Shaping an antibody Fv against a Clostridium response regulator

The surface that the binder covers on this Clostridium response regulator brings together the two ends of the target sequence. The opening methionine and an isoleucine-rich tail offer hydrophobic contact, while nearby loops add both acidic and basic side chains. Every structure and binding outcome here is computed, not measured.

Target sequence: MNIFVSDTLQNLKNGLEKRGYSTYNNNNYDVIICDLKGDMLIDKYLKNNKRNTDILIIDSAGKTIEEIENILNIRINDCII

Starting Fv: VH: EVQLLESGPELVRLGASVKVSCKASGYTSPFYFMYWVKQSHGKSLEWIGYIFYHNAQTSYNQKFKGKATLTVDKSSSTAFMHLNSLTSEDSAVYYCARNDVSFDANSPSNYWGQGTSVTVSS VL: DIVMTQAAPSVPVTPGESVSISCRSSKSVLNSRGHNKLYWFLQRPGQSPQLLIYRASNRYSGVPDRFSGSGSGTAFTLRISKVEAEDVGVYYCMQSLGGTLTFGGGTKLDVK

Co-folded model of the target and the binder:
């Protein structure tokens, strides 16, 4: 699992990395985290990604890192065989 | 390719404990589920539980709560199953099995260890 | 708990023939994302189980085209066309709905 975090969200990116999540820059993301209204770049992020299906998009606006991690865990639990 | 190597056969006494290991080799990622499965001689497969390697969160089959404890050691890429208070009914082959987290529904992964024979003697 | 039933404990077959193996669940295994959480495994003699079919109808990587899965809800079928001698073993269905895994009793394929 690899997570894209928008460049404007460096504190969130650092927090997720400290929690052990991969944010490796490889254009092969399962998760895209951005401020959907603030950066308006979601279509570009999707177009640049190797895969355009089964991607979880998280709007960072108004969410704590704990709330974001809860969203991640719900989706990860759907990957149980 | 991921390969799972389990610890060797165990001969243990009634009431003792045993710890089975499952070491991953090849490419490894911290985002995977490790499952443990019991197969008594000539019988079907029974799910024991799983552990999410990333955060060590576990889920157990109710039948095995209090019997089995699942752990991981991140420094060695090894998962463990501890069985306590062994009886003859615990004599079985124990498998570890793994699937990696992928949100791509068309790219599943499934890997199995070779099995560990546990024989409980009086 | 969901009970998985494979009514036939064994099926004899001659190489080159086709066979179907049935599996029934006591409750639907369809999850909220529209996936049948139903899987088929083969255990050859002396070997670990291996995945053949995931989500009822999808072949796992490296599984030959002669293996196919079908069904939905509570009734599922594994079909093996043109059976080969290497297909001998025990076939298990398994459900994983809600993160609780249950195997069927197995169906032994006895290839002559």
């Amino acid at each position: 699992m690899n997570i894209f975090v928008s460049d404007t969200l460096q504190n969130l990116k650092n927090g997720l990395e400290k929690r052990g999540y991969s944010t490796y820059n490889n254009n092969n993301y399962d998760v895209i985290i951005c401020d959907l209204k603030g950066d308006m770049l979601i279509d570009k992020y999707l177009k640049n990604n190797k895969r355009n299906t089964d991607i979880l998009i998280i709007d960072s606006a108004g969410k704590t890192i704990e709330e974001i991690e809860n969203i991640l865990n719900i989706r990860i639990n759907d990957c149980i065989i | 390719e991921v390969q799972l190597l389990e610890s060797g056969p165990e001969l243990v006494r009634l009431g003792a404990s045993v710890k089975v290991s499952c070491k991953a080799s090849g490419y490894t990622s911290p985002f995977y589920f490790m499952y443990w499965v019991k197969q008594s001689h000539g019988k079907s497969l029974e799910w024991i539980g799983y552990i999410f390697y990333h955060n060590a969160q576990t889920s157990y089959n109710q039948k095995f709560k209090g019997k089995a404890t699942l752990t991981v050691d991140k420094s060695s890429s090894t998962a463990f199953m501890h069985l306590n208070s062994l009886t003859s009914e615990d004599s079985a082959v124990y498998y570890c099995a793994r699937n990696d987290v992928s949100f791509d529904a068309n790219s599943p992964s499934n890997y199995w260890g070779q099995g560990t024979s546990v024989t409980v003697s009086s | 708990d969901i009970v998985m039933t494979q009514a036939a404990p064994s099926v004899p077959v001659t190489p080159g023939e086709s066979v179907s193996i049935s599996c029934r669940s006591s409750k639907s295994v369809l999850n909220s994302r529209g996936h049948n959480k139903l899987y088929w495994f083969l255990q050859r003699p002396g070997q670990s189980p291996q995945l053949l079919i995931y989500r009822a109808s999808n072949r796992y990587s490296g599984v030959p085209d002669r293996f196919s899965g079908s069904g939905s809800g509570t009734a599922f079928t594994l079909r093996i066309s043109k059976v080969e001698a290497e297909d001998v073993g025990v076939y298990y269905c398994m459900q994983s709905l809600g993160g609780t895994l249950t195997f069927g009793g197995g169906t032994k394929l006895d290839v002559k």

Numbering is sequential along each chain. Binder residues carry the label VH or VL, and unlabelled residues belong to the target. At the start, VH Phe103 in CDR-H3 sits among Met1, Asp30, Val31, Leu56, Arg75, Ile76 and Cys79, while both chains meet the tail at Ile80 and Ile81. Each mutant is built on the reference, the best design so far, and its edits are kept only if it becomes the new reference.

The first mutant combines VH p.His54Phe and VH p.Ala105Ser. The histidine, in CDR-H2, hydrogen-bonds to the backbone of Arg19, and the alanine, in CDR-H3, bonds through its own backbone to Asp54. The prediction is improved binding, and this becomes the reference. The phenylalanine rests on Gly20 and Tyr21, and the serine adds a hydrogen bond to Asp54. A ring suits the exposed surface around a glycine and a hydroxyl suits a carboxylate, so either may contribute.

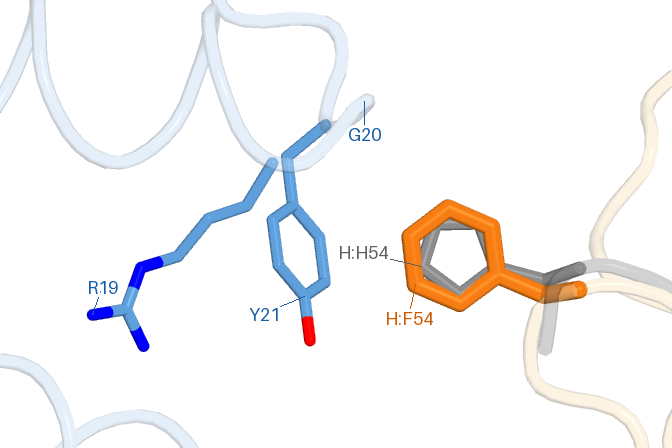
VH p.His54Phe beside Arg19, Gly20 and Tyr21, with the old side chain gray, the new one orange and target residues blue. These views use one predicted model apiece and draw its polar contacts as dashes; the discussion ignores those that don't recur across predictions.

VH p.Ser29Asp in CDR-H1 comes with VH p.Ser102Arg and VH p.Pro108Leu in CDR-H3. Of the old residues, only VH Ser102 reaches the target, grazing Cys79. The modelled effect is to improve binding, and the edits join the reference. The aspartate hydrogen-bonds to the backbone of Met1, the arginine still only grazes Cys79, and the leucine finds no lasting contact. An acid may suit the target's amino terminus, though its share is not isolated.

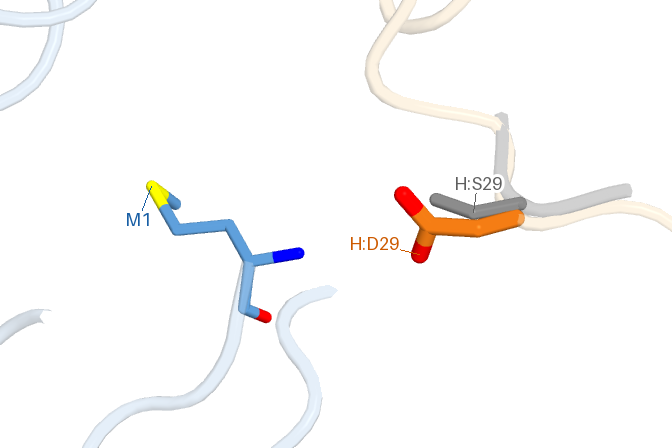
VH p.Ser29Asp beside Met1.

VH p.Phe31Val, VH p.Asn99Trp and VL p.Gly99Val replace a ring lying on Met1, Tyr21 and Ile76, an asparagine against Ile81, and a glycine brushing Ile80. Predicted binding trails the reference by a wide margin. No reliable pose emerges, so we can only suspect that the lost ring or added bulk near the tail spoils the fit.

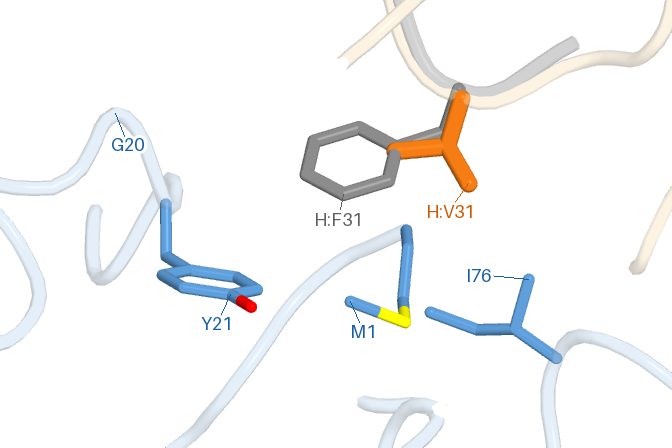
VH p.Phe31Val laid onto the reference pose, with Met1, Tyr21 and Ile76.

VH p.Asp29Ala and VH p.Asn99Glu alter the residues that bond to Met1 and lean on Ile81, respectively. Once they are made, the computed interaction is undermined. The alanine loses Met1, while the glutamate keeps contact with Ile81 and bonds to its backbone. The new bond may not repay the lost one, or an acid may be costly near the target's carboxyl end.

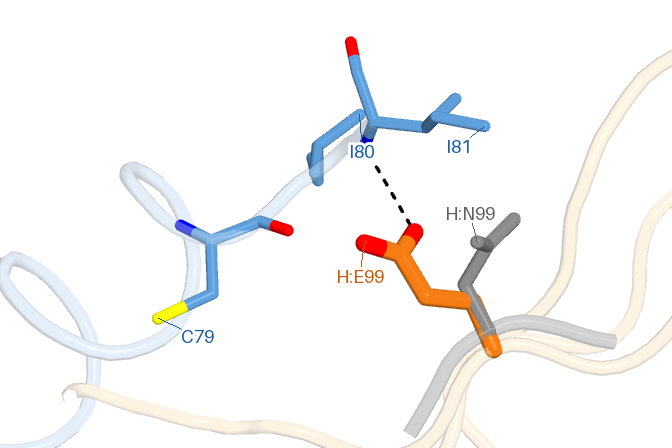
VH p.Asn99Glu beside Cys79, Ile80 and Ile81.

Consider VH p.Met34Val, VH p.Phe52Trp and VH p.Ser107Tyr. Only the phenylalanine, in CDR-H2, has a steady partner, Ile76. The predicted strength of binding grows, and this mutant becomes the reference. The tryptophan stays on Ile76, and the other new residues make no steady contact. Elsewhere, VH Arg102 gains contacts with Asn28 and Asp30 and VH Phe31 reaches Ser22, although a few contacts lapse. The larger ring may cover Ile76 better, or the loops may settle differently.

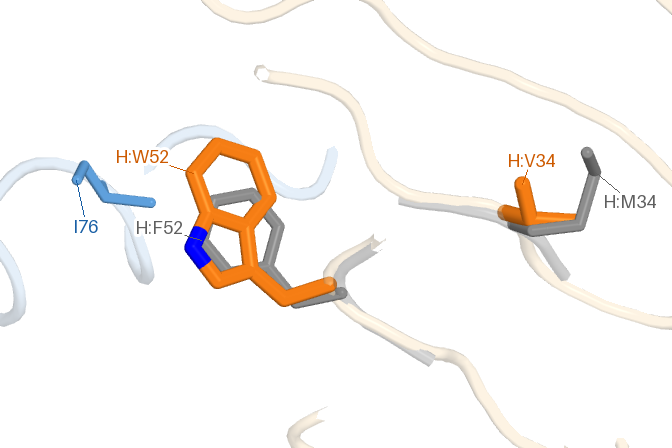
VH p.Phe52Trp and VH p.Met34Val, shown with Ile76.

VH p.Tyr50His, VH p.Ser105Ile and VH p.Asn110Lys change a tyrosine on Ile80, the serine bonded to Asp54, and an asparagine skimming Ile81. Following these edits, predicted binding is greatly reduced. The pose is too uncertain to read, although isoleucine clearly lacks the hydroxyl that serine offers Asp54.

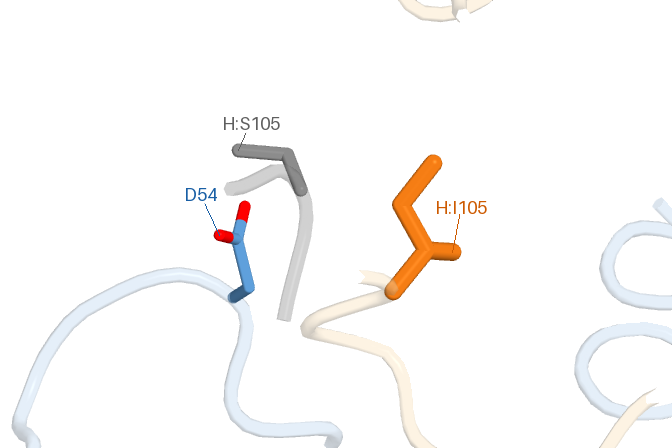
VH p.Ser105Ile laid onto the reference pose, with Asp54.

VH p.Arg102Asp and VH p.Leu108Ile both lie in CDR-H3. In the current reference, the arginine hydrogen-bonds to Asn28 and forms a salt bridge with Asp30, despite nearby Arg51, and the leucine touches Ile81. The prediction is severely impaired binding. Neither replacement holds a contact, and VH Phe103 loses its backbone bond to Asp30. Reversing the charge next to Asp30 is a likely contributor.

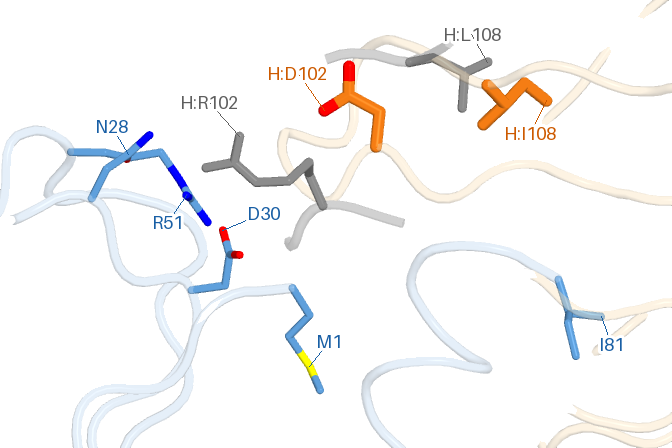
VH p.Arg102Asp and VH p.Leu108Ile with Asn28, Asp30, Arg51 and Ile81.

VH p.Arg102Asn, VL p.Arg33Glu and VL p.Met94Val replace the partner of Asp30, a CDR-L1 arginine that pairs with Asp78 beside Arg75, and a methionine on Ile81. Their expected effect is to reduce binding. The asparagine and glutamate keep only glancing contacts, the valine has no steady one, and VH Asp104 loses its salt bridge to Arg51. The lost charge pairs plausibly explain the decline.

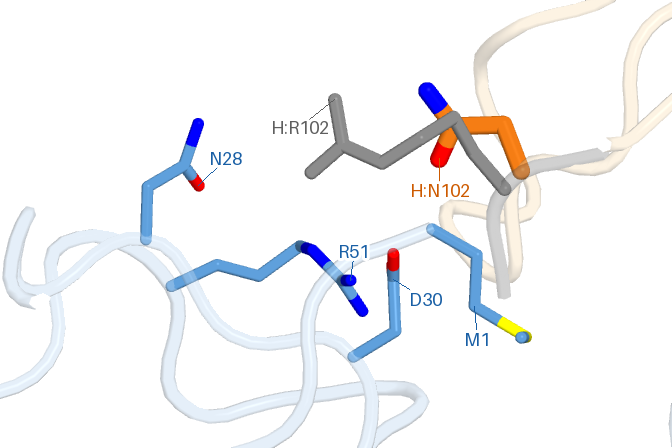
VH p.Arg102Asn beside Asn28, Asp30 and Arg51.

VH p.Asn99Phe, VH p.Phe103Tyr and VH p.Asp104Asn act on the asparagine against Ile81, the ring in the pocket around Val31 and Leu56, and the acid paired with Arg51. Modelled binding falls far behind the reference, with no dependable pose. A buried hydroxyl, crowding at the tail and a missing charge are all possible causes.

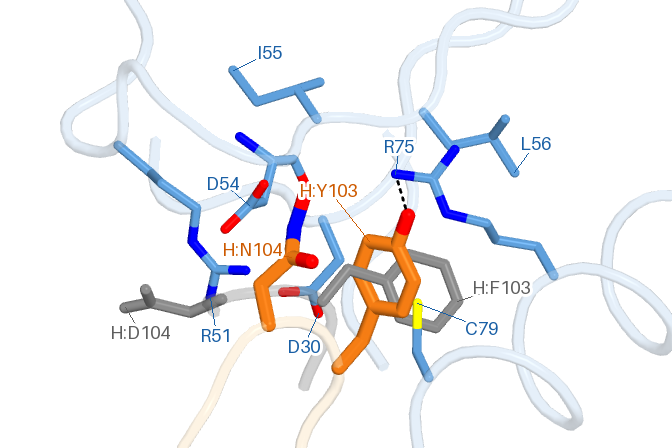
VH p.Phe103Tyr and VH p.Asp104Asn with Asp30, Arg51, Asp54, Leu56, Arg75 and Cys79.

VH p.Phe54Gly and VL p.Val29Leu change the ring on Gly20 and Tyr21 and a valine with no regular target partner. With these edits made, the predicted interaction is much weaker. Neither new residue engages the target, and VH Arg102 loses contacts with Asn28 and Asp30. Removing the ring probably matters, since glycine offers little surface and can loosen a loop.

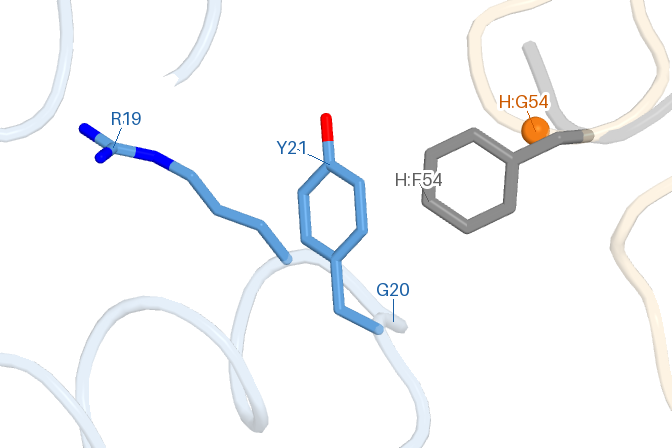
VH p.Phe54Gly beside Arg19, Gly20 and Tyr21.

Take VH p.Asp29Trp, VH p.Asn110Ile and VL p.Leu101Met. The aspartate by now only brushes Met1, the asparagine skims Ile81, and the leucine, in CDR-L3, sits against Ile81. Computed binding strength shrinks sharply. The tryptophan settles on Met1 and the isoleucine on Ile81, but the methionine hardly reaches Ile81, and VL Asn31 loses its bond to Asp78. New hydrophobic contacts apparently need not compensate for disturbing existing ones.

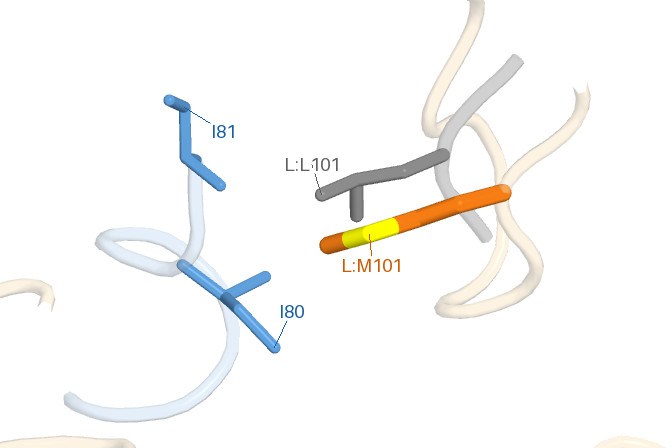
VL p.Leu101Met beside Ile80 and Ile81.

VH p.Phe31Tyr, VH p.Tyr35Val and VH p.Trp52Arg exchange aromatic residues that respectively cover Met1, Tyr21 and Ser22, graze Ile81, and lie on Ile76. After these edits, expected binding is far lower, and no pose can be trusted. A charge placed against hydrophobic Ile76 is one plausible cause.

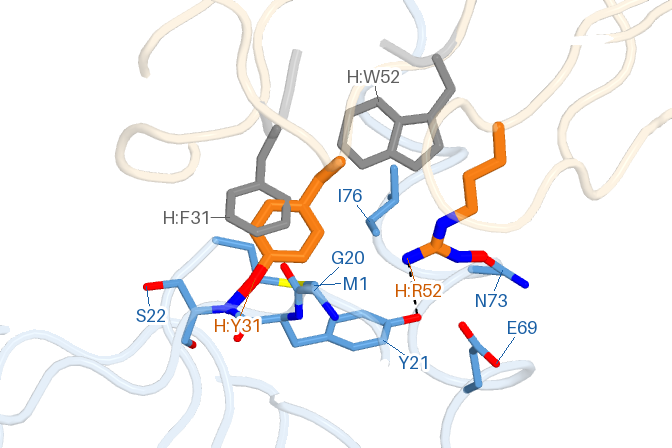
VH p.Phe31Tyr and VH p.Trp52Arg with Met1, Tyr21, Ser22 and Ile76.

VH p.Val101Phe and VL p.Arg33Tyr replace a valine on Cys79 and the arginine paired with Asp78. The calculation gives strongly impaired binding. The phenylalanine spans Ile76, Cys79 and Ile80, and the tyrosine lies against Arg75 and Asp78 without a salt bridge. The pose shifts, taking VH Phe31 off Tyr21 and Ser22 and VH Tyr50 off Ile80. The new rings seem to gain local contact at the expense of the overall fit.

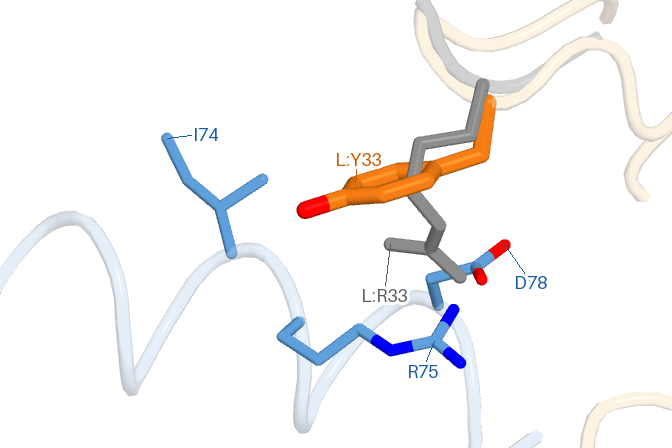
VL p.Arg33Tyr with Ile74, Arg75 and Asp78, the old binder laid onto the new pose.

VL p.Asn31Val and VL p.Lys37Tyr lie in CDR-L1, where the asparagine hydrogen-bonds to Asp78 and the lysine to the backbone of Asp78 and Ile81. The predicted effect is a large loss of binding. Without a credible pose the reason remains a guess, but these side chains are unlikely to reproduce that polar network.

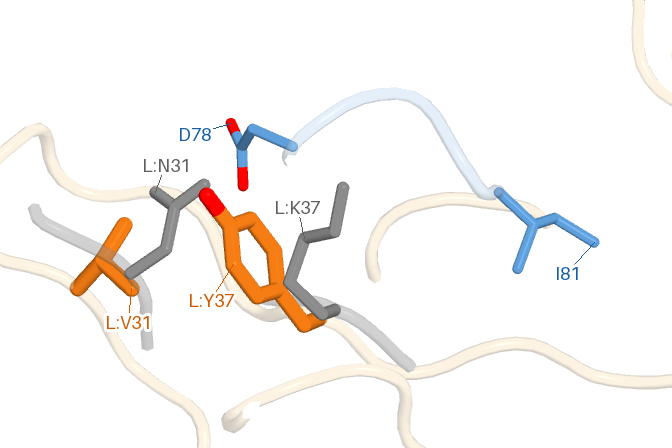
VL p.Lys37Tyr and VL p.Asn31Val laid onto the reference pose, with Asp78 and Ile81.

VH p.Phe31Leu, VH p.Trp52Tyr and VL p.Ser96Ile alter the ring on Met1, Tyr21 and Ser22, the ring on Ile76, and a serine bonded to the backbone of Ile81. Computed binding lags far behind the reference. The leucine keeps only Met1, the tyrosine retains Ile76, and the isoleucine trades the hydrogen bond for contact with Ile80 and Ile81. Both reduced aromatic coverage and the lost bond could be responsible.

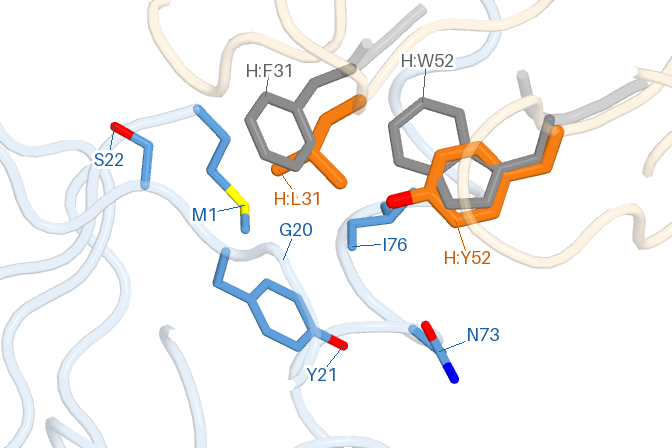
VH p.Phe31Leu and VH p.Trp52Tyr with Met1, Tyr21, Ser22 and Ile76.

VH p.Phe33Leu, VH p.Phe103Leu and VH p.Asp104Tyr replace a ring across Ile76, Cys79 and Ile80, the pocket ring, and the partner of Arg51. Once they are made, the modelled interaction is badly undermined and its geometry unresolved. Leucine may underfill the aromatic sites, and tyrosine cannot supply the salt bridge.

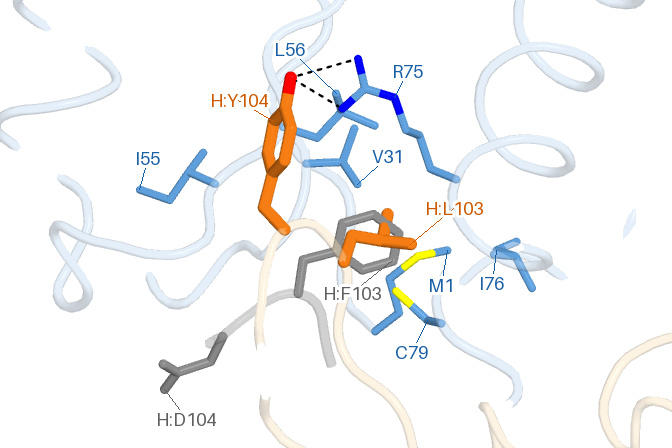
VH p.Phe103Leu and VH p.Asp104Tyr with Met1, Val31, Leu56, Arg75, Ile76 and Cys79.

VH p.Arg102Thr, VH p.Asp104Ser and VH p.Ser105Glu change the polar partners of Asp30, Arg51 and Asp54, respectively. Expected binding strength shrinks. The threonine and serine make only faint contacts, while the glutamate keeps the backbone bond to Asp54 but sets acid beside acid. Poorer charge matching is the likely reason.

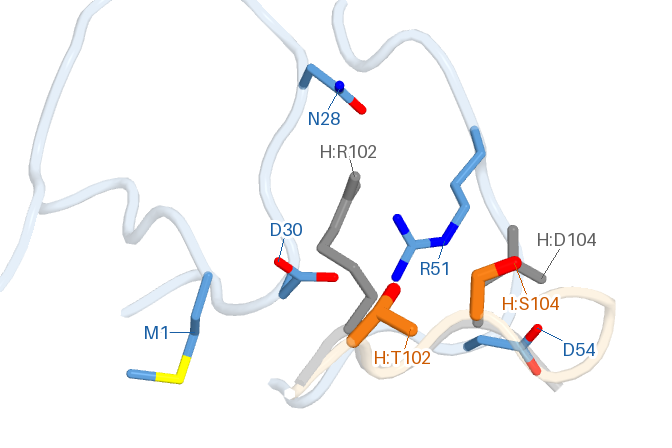
VH p.Arg102Thr and VH p.Asp104Ser with Asn28, Asp30, Arg51 and Asp54.

VH p.Phe54Ser, VH p.Arg102Met and VL p.Arg33Asp replace the ring on Gly20 and Tyr21 and the arginines paired with Asp30 and Asp78. Following these edits, predicted binding drops steeply, and the binder cannot be placed with confidence. Losing the ring together with both positive charges probably removes too much.

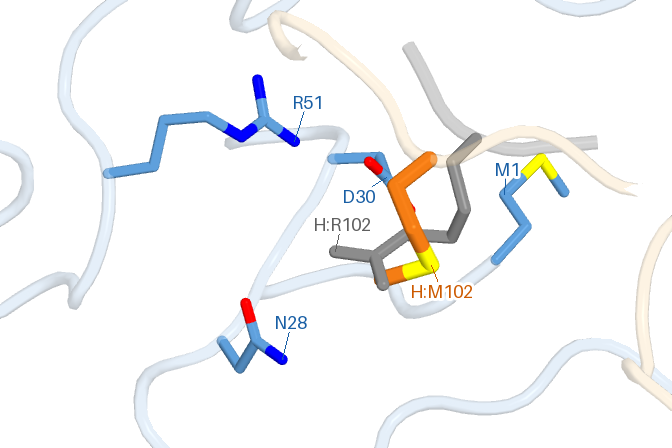
VH p.Arg102Met laid onto the reference pose, with Asn28, Asp30 and Arg51.

The best design overall carries p.Ser29Asp, p.Met34Val, p.Phe52Trp, p.His54Phe, p.Ser102Arg, p.Ala105Ser, p.Ser107Tyr and p.Pro108Leu, all in VH. It is predicted to bind far better than the start, with a confidently modelled interface.

Final Fv: VH: EVQLLESGPELVRLGASVKVSCKASGYTDPFYFVYWVKQSHGKSLEWIGYIWYFNAQTSYNQKFKGKATLTVDKSSSTAFMHLNSLTSEDSAVYYCARNDVRFDSNYLSNYWGQGTSVTVSS VL: DIVMTQAAPSVPVTPGESVSISCRSSKSVLNSRGHNKLYWFLQRPGQSPQLLIYRASNRYSGVPDRFSGSGSGTAFTLRISKVEAEDVGVYYCMQSLGGTLTFGGGTKLDVK

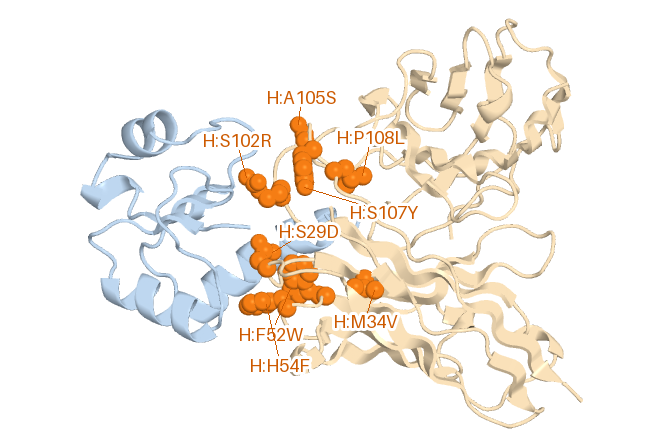
The whole final complex, with the target pale blue, the binder pale orange and side chains that differ from the start as orange spheres.

What does this target want from a binder? Every mutant combines edits, so preferences at single positions remain inferences. The predictions favor aromatic coverage of the hydrophobic surface: VH Phe103 in the pocket, VH Phe31 on Met1 and Tyr21, VH Phe54 on Gly20 and Tyr21, VH Trp52 on Ile76, and VH Phe33 and VH Tyr50 on Ile80.

Around these rings, they favor matched polar groups. VH Arg102 pairs with Asp30, VH Asp104 with Arg51, and the hydroxyl of VH Ser105 with Asp54, while VL Arg33 and VL Asn31 meet Asp78. At the tail, they favor the hydrogen-bond donors VL Lys37, VL Tyr39 and VL Ser96 facing the backbone of Ile81, with aliphatic contact from VL Leu101, VL Met94 and VH Leu108.

The predictions argue against shrinking the interface rings, placing acids beside the target's aspartates, exchanging the tail's hydrogen-bond partners for hydrophobic residues, and adding large rings at VH 99 or VH 101. They favor a new contact when the surrounding fit survives it.